Interviewer: A loop tyrosine stands out at this site on a SiaC family regulatory phosphoprotein domain-containing protein from Verrucomicrobiota.

The target sequence is: MSPLEIPATDYTPHVFEDSKTGVIWFKGEAYPENASAYFQPIMEWMRSRIGEKQPLKLAFSLDYLNTSSTKALLDLLALLEAYHQQGGKVSVIWYYQSDLEVMKETGEELLHDFSLPRLLEPLGRLT

The starting 64-residue minibinder is: MTPEERLRALLLEQLPKALTEEELAEGEEKMREFAHREGISEKELQDHLRVFRIQVRFRWAAMQ

Folding the sequences together gives this model.
């Protein structure tokens, strides 16, 4: 299985597996013209890891999602939820800029109906 | 177009119209009525309603 590495573009996030932690990162903004096509290899990579019964630890640090990317992300989370329901080890950390309330609200809305372990974490200094 | 594609088109049509909580609720109701008429699953409807609410909130945040 090739490691997950999808470089950022002007319209799409950097999606990669951190080799030190095993965390799969989504960083940046997501508004591709064809979100279904963009997310398809990510979904297939995830399904392969699920078939191998591997732990899936995801971290999102996103600043924007368009309509189609929001739907694709819901589909990804539903896939992870199904794995969790079958006893798979899944966790999600949703990072949000502390001054970008809409991204906090987005994380809450996306995860609302799922039971997989999650943490919503503000970015910034404790001072 | 499939019923799911038409529901997505309805979502996109309603986005610029939802300037208040009342208009957001009206858009959601139109989507529910369409989905029930077309036999779209409850899961698919709820996914679209969630996307609608998120995107409306993005638009409202941009107006500040």
């Amino acid at each position: 299985m090739s490691p997950l590495e999808i470089p950022a573009t002007d319209y799409t996030p950097h999606v990669f597996e951190d080799s030190k932690t095993g965390v799969i990162w989504f960083k940046g903004e997501a508004y591709p013209e064809n979100a279904s096509a963009y997310f398809q290899p990510i979904m297939e990579w995830m399904r392969s890891r699920i078939g191998e019964k591997q732990p899936l630890k995801l971290a999102f640090s996103l600043d924007y999602l368009n309509t189609s990317s929001t739907k694709a992300l819901l589909d990804l989370l539903a896939l992870l939820e199904a794995y969790h329901q079958q006893g798979g080890k899944v966790s999600v950390i949703w990072y949000y800029q502390s001054d970008l309330e809409v991204m906090k609200e987005t994380g809450e809305e996306l995860l609302h109906d799922f039971s997989l372990p999650r943490l919503l974490e503000p970015l910034g200094r404790l001072t | 177009m499939t019923p799911e594609e038409r529901l997505r088109a309805l979502l996109l049509e309603q986005l610029p119209k939802a300037l208040t909580e009342e208009e957001l609720a009206e858009g959601e109701e139109k989507m529910r009525e369409f989905a029930h008429r077309e036999g779209i699953s409850e899961k698919e409807l709820q996914d679209h309603l969630r996307v609608f609410r998120i995107q409306v909130r993005f638009r409202w945040a941009a107006m500040q």

How do they meet?

Designer: Binder helix 3 runs from that tyrosine, target Y64, past target T70 toward the acidic E109 and D113. Every structure and outcome here is computed, not measured. Edits are always in the binder, and the residues they touch are the target's.

Interviewer: The first candidate has L12E, L15V and R57E. Both leucines graze target T67, and R57 grazes V102 and E105. Does it outperform the start?

Designer: No, it is predicted to underperform, with no reliable pose. One possibility is that E57 repels the target's nearby glutamates.

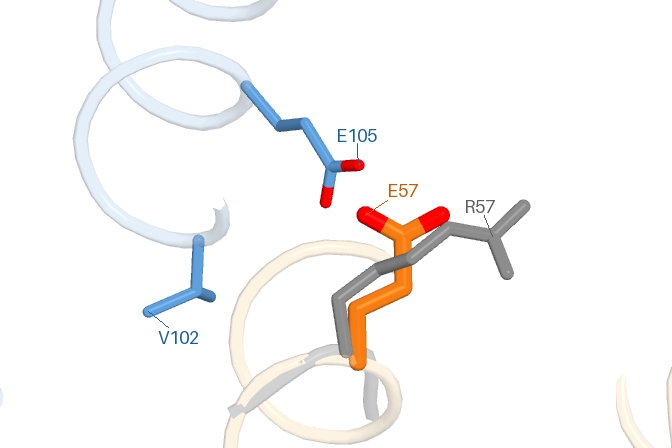
R57E on the earlier pose near target V102 and E105, with the old side chain gray, the new orange and target residues blue. Throughout, dashed lines are the polar contacts of just the one model drawn; only those that persist from model to model count as bonds in the text.

Interviewer: What is expected of R8K, Q14E and E26F? Only R8, on helix 1, brushes the target, at S68.

Designer: Likely comparable binding. None of the new residues makes a lasting contact, which may explain it.

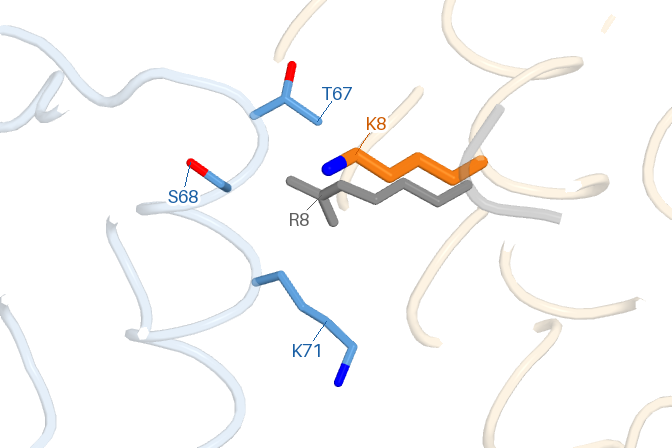
R8K near target T67, S68 and K71.

Interviewer: Would L15R alone, in the loop grazing target T67, bind more strongly or weakly?

Designer: More weakly, the prediction suggests, and its placement is uncertain. A long, charged side chain may not suit this leucine's spot.

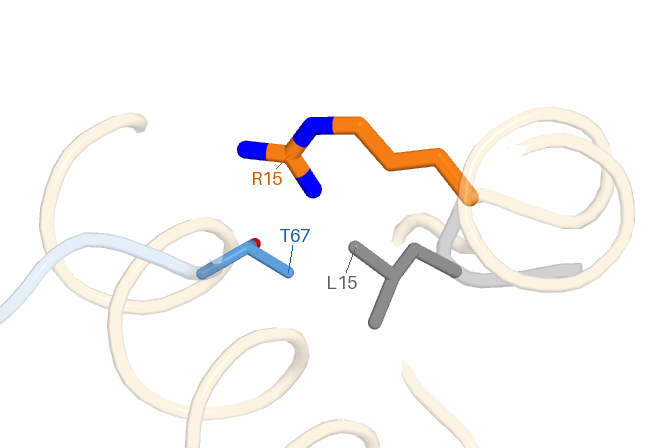
L15R on the earlier pose, near target T67.

Interviewer: F58, on helix 3, rests against target Y64, V102 and M103. Does F58I outperform the start?

Designer: Yes, by a large predicted margin, and it becomes the working design. I58 touches only Y64. Binder Q55 gains a hydrogen bond to T67, while D47 loses its contacts with K71, and V51 with T67. The contacts don't readily explain the gain, though a smaller side chain may seat the helix better.

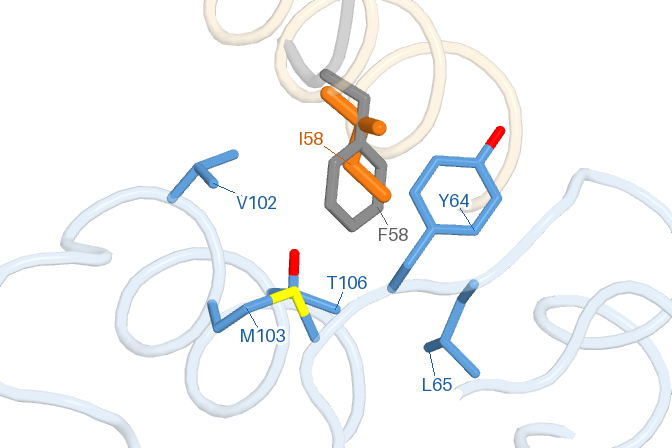
F58I near target Y64, V102 and M103.

Interviewer: What is expected of G27F, at a helix 2 glycine with no stable target contact?

Designer: Likely much impaired binding, with no dependable pose. A ring replacing glycine may disturb the binder's own packing.

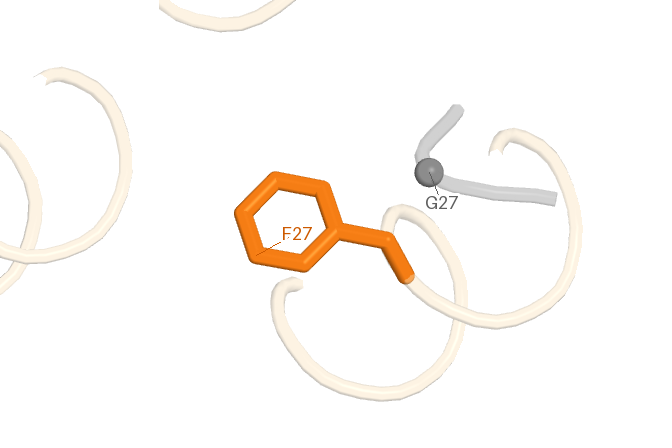
G27F, with no target residue close enough to draw.

Interviewer: On helix 3, R50 forms salt bridges with target E109 and D113, and R53 with E109. Would R50Y with R53F be stronger or weaker?

Designer: Far weaker in the prediction, with no clear placement. Uncharged rings probably serve this acidic patch poorly.

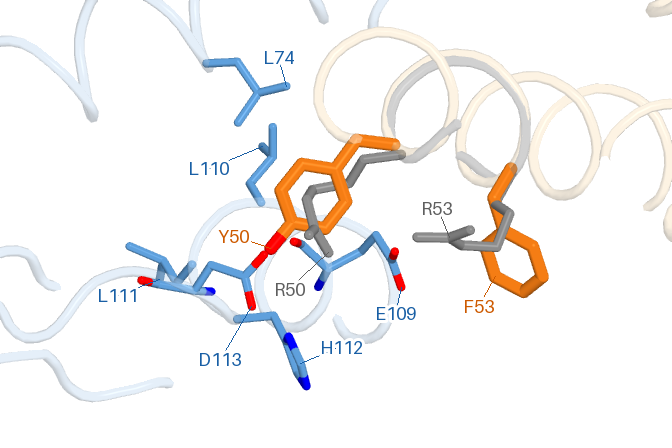
R50Y and R53F on the earlier pose, near target E109 and D113.

Interviewer: R8 skims target S68, and I58 touches Y64. Does R8W with I58M outperform the working design?

Designer: Yes, it is predicted to do far better, and both edits carry forward. W8 lies against T67, S68 and K71, while M58 reaches Y64, L65, V102, M103 and T106. The broad ring plausibly buries more surface as flexible methionine molds to a hydrophobic patch, but their contributions can't be separated.

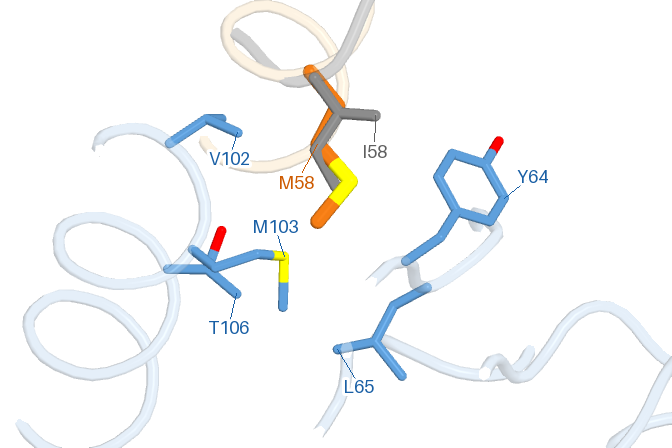
I58M near target Y64, L65, V102, M103 and T106.

Interviewer: What is expected of R53M with I54E? R53 pairs with target E109, and I54 nestles among T70, T106, E109 and L110.

Designer: Likely severe impairment, with no trustworthy pose. Burying an acid beside E109 while removing a positive charge is probably costly.

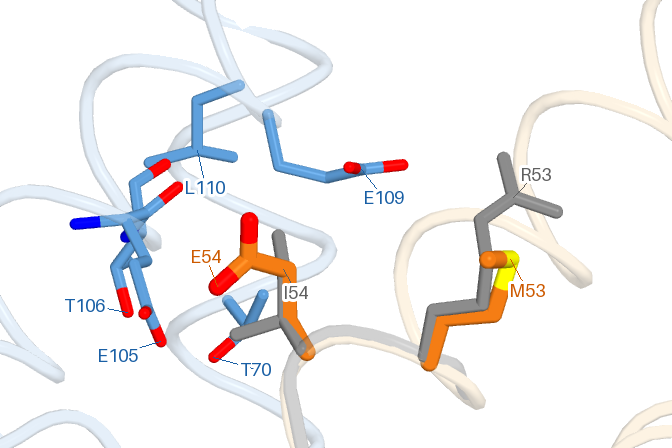
I54E and R53M on the earlier pose, near target T70, T106, E109 and L110.

Interviewer: Q55 hydrogen-bonds to the target backbone at L65 and N66, and to T67 and T70. A61 touches V102. Would Q55F with A61S be stronger or weaker?

Designer: Much weaker, as modelled, and no pose is convincing. Phenylalanine cannot make those hydrogen bonds, a plausible cause, though serine may contribute.

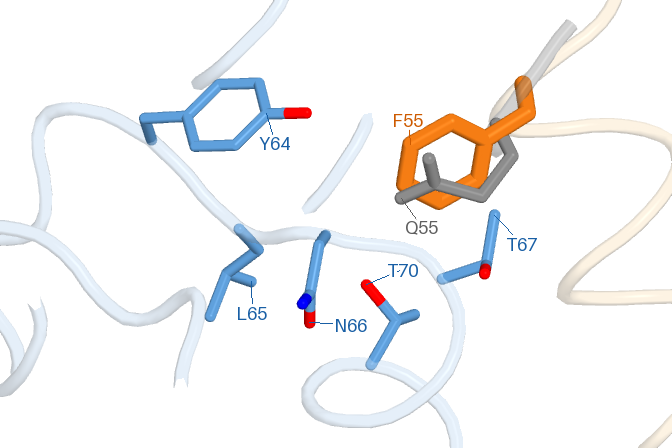
Q55F near target L65, N66, T67 and T70.

Interviewer: R50F, I54F and M58K change residues facing target D113, L110 and Y64, respectively. Does this candidate outperform the working design?

Designer: No, it is predicted to fall far short and cannot be placed reliably. Lost salt bridges, crowding or a charge in the hydrophobic patch could each be responsible.

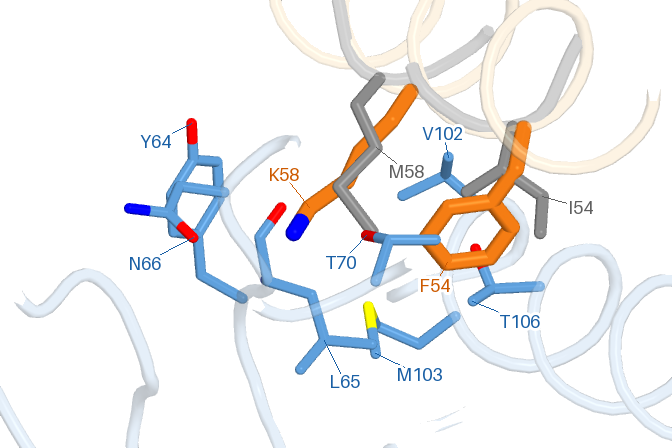
M58K and I54F on the earlier pose, near target Y64, T70, V102 and M103.

Interviewer: What is expected of H48E, where the helix 3 histidine just reaches target K71?

Designer: Likely comparable binding. E48 forms no lasting contact despite the nearby lysine, so the position seems peripheral.

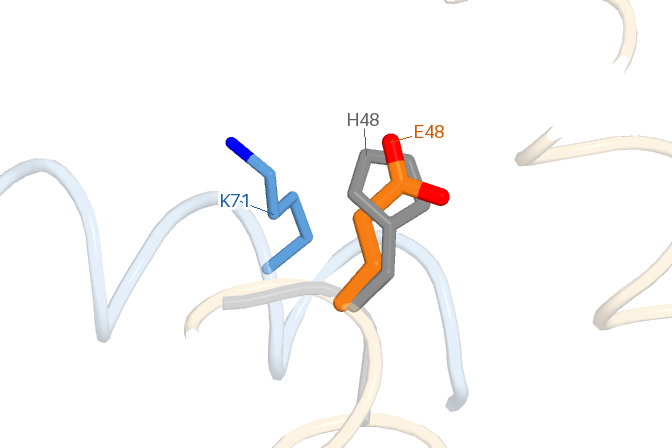
H48E near target K71.

Interviewer: L15 grazes target T67, and R57 now forms a salt bridge with E109. Would L15A with R57A be stronger or weaker?

Designer: Far weaker, by prediction. A15 loses contact, A57 only brushes V102, and binder R50 loses its hydrogen bond to the E109 backbone. Either leucine's bulk or the positive charge may matter.

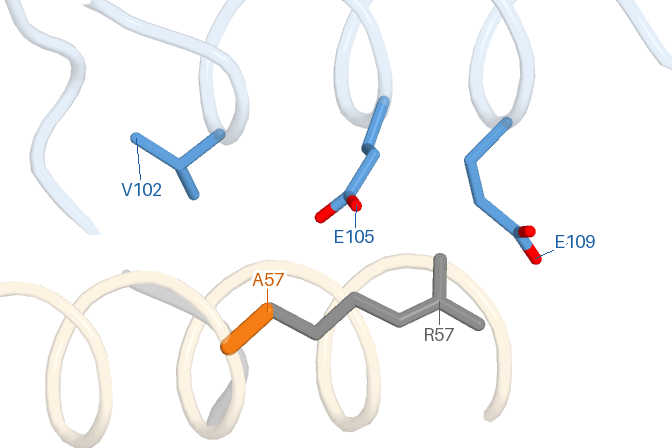
R57A near target V102, E105 and E109.

Interviewer: H48 skims target K71, and Q55 bonds to the L65 loop. Does H48Y with Q55F outperform the working design?

Designer: No, it underperforms badly in the prediction, without a settled pose. Q55F is common to two large losses, which points toward the glutamine without isolating it.

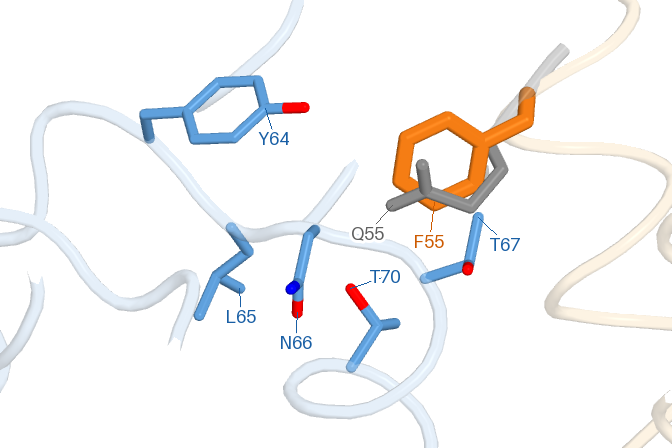
Q55F near target L65, N66, T67 and T70.

Interviewer: What is expected of Q46E with R57K? Q46, on helix 3, has no regular target partner, while R57 pairs with E109.

Designer: Likely comparable binding, so neither is kept. E46 holds no contact and K57 merely grazes V102. That salt bridge seems dispensable, although a positive charge may still help.

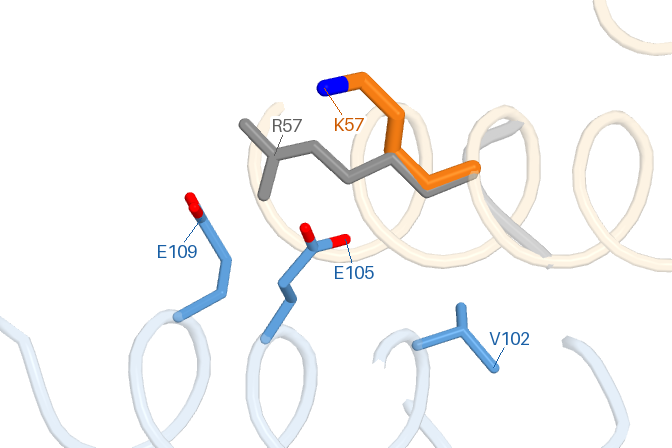
R57K near target V102, E105 and E109.

Interviewer: L11, on helix 1, brushes target T67, R50 bridges E109 and D113, and M58 fills the Y64 patch. Would L11S, R50K and M58W be stronger or weaker?

Designer: Much weaker, as computed. K50 keeps the D113 bridge, S11 loses contact, and W58 meets Y64, V102 and M103 and hydrogen-bonds to T106. Binder Q55 loses its bond to the N66 backbone, so perhaps the bulky ring shifts the helix.

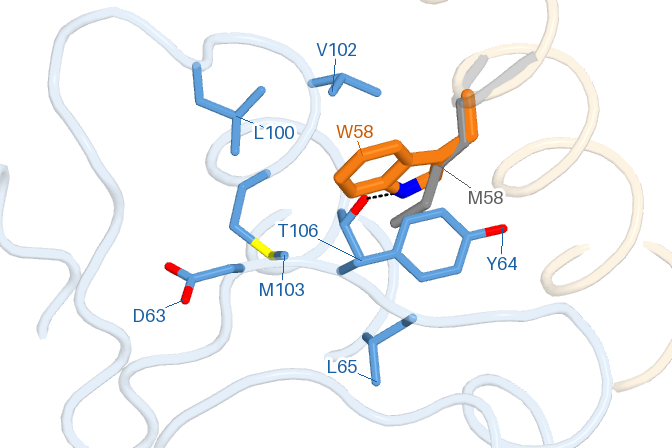
M58W near target Y64, V102, M103 and T106.

Interviewer: V51 sits against target T70 and K71, between R50's salt bridges and Q55's hydrogen bonds. Do R50T, V51N and Q55I together outperform the working design?

Designer: No, predicted binding is far worse, with no credible pose. Losing charge, nonpolar packing and hydrogen bonding at once is probably too much.

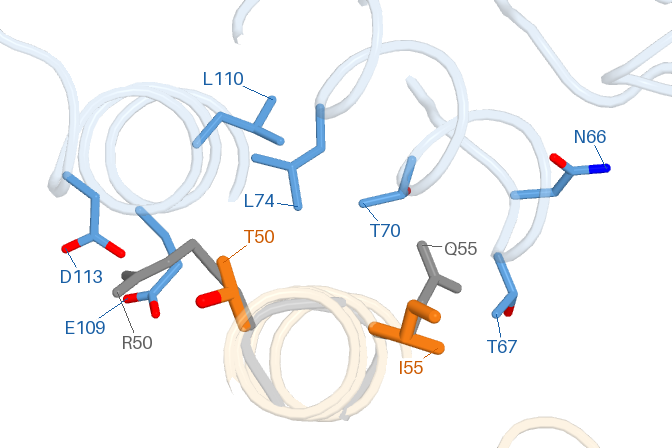
Q55I and R50T on the earlier pose, near target N66, T70, E109 and D113.

Interviewer: What is expected of L19P, L24A and R50K? The leucines, in a loop and helix 2, lack stable target contacts, while R50 bridges E109 and D113.

Designer: Likely improved binding, and all three join the working design. K50 gives up the E109 salt bridge but keeps the backbone bond and the D113 bridge, and adds packing against L74. P19 and A24 stay off the target but might help through the fold. Lysine's presence here suggests the earlier loss owes more to L11S or M58W.

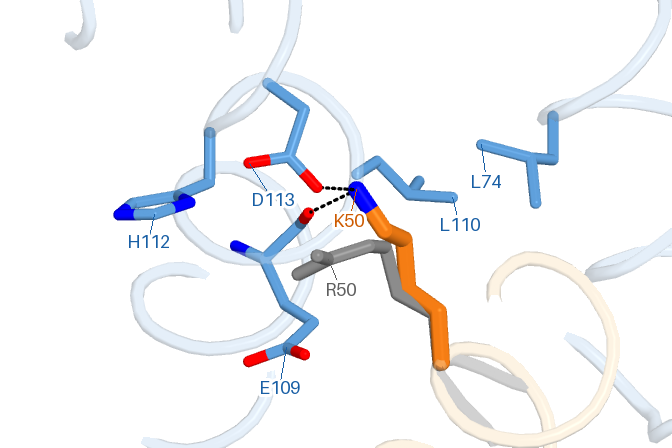
R50K near target L74, E109 and D113.

Interviewer: L11 skims target T67, and V51 meets T70 and K71. Would L11Y with V51F be stronger or weaker?

Designer: Far weaker, the prediction suggests, with its placement unresolved. There may be too little room for rings against that target helix.

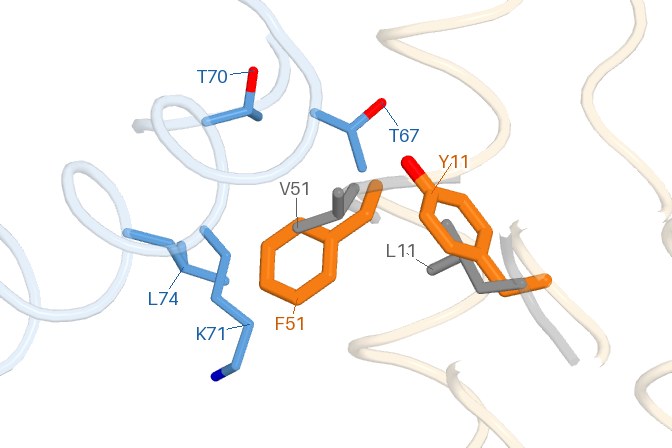
V51F and L11Y near target T67, T70, K71 and L74.

Interviewer: L12 now leans on target T67, D47 on L74 near the like-charged D75, and V51 on T70 and K71. Do L12A, D47N and V51A outperform the working design?

Designer: No, they are predicted to do far worse, with no secure pose. Trimming two hydrophobic contacts may outweigh any relief of charge repulsion.

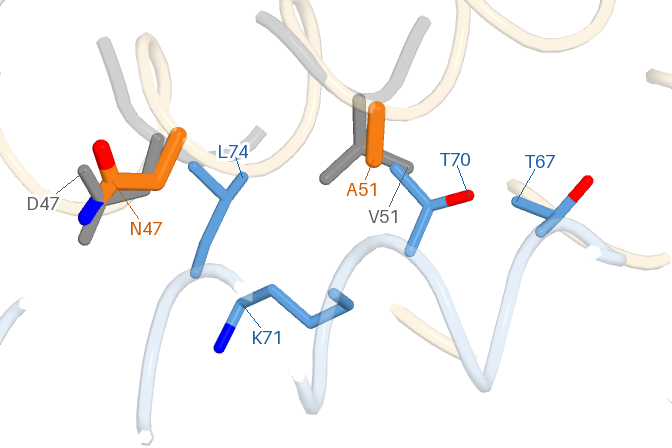
V51A and D47N near target T67, T70, K71 and L74.

Interviewer: Which design comes out best?

Designer: The one carrying R8W, L19P, L24A, R50K and F58M. It has a confidently modelled interface and is predicted to bind far better than the start.

Its sequence is: MTPEERLWALLLEQLPKAPTEEEAAEGEEKMREFAHREGISEKELQDHLKVFRIQVRMRWAAMQ

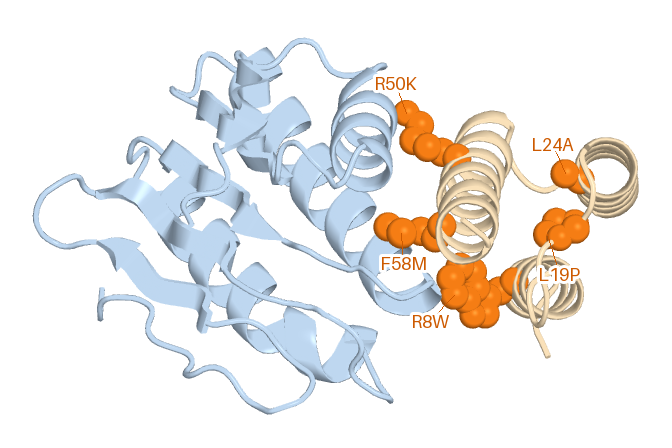
The final complex, with the target pale blue, the binder pale orange and side chains that differ from the start as orange spheres.

Interviewer: What does this target want from a binder?

Designer: The predictions favor a helix with modestly sized hydrophobic residues, V51 and I54, against target T70, and a glutamine at 55 bonding to the target's loop backbone and threonines. At binder position 58, beside target Y64, they favor a nonaromatic hydrophobic residue. Methionine there does best in company with W8, which covers target T67, S68 and K71.

They also favor positive charges at binder positions 50, 53 and 57, facing the target's E109 and D113 patch, and leucines at 12 and 15 beside target T67. They disfavor rings at binder positions 27, 50, 51 and 53 to 55, and charges at 15, 54 or 58. Most of those warnings come from combined edits, so they are less certain for any one position.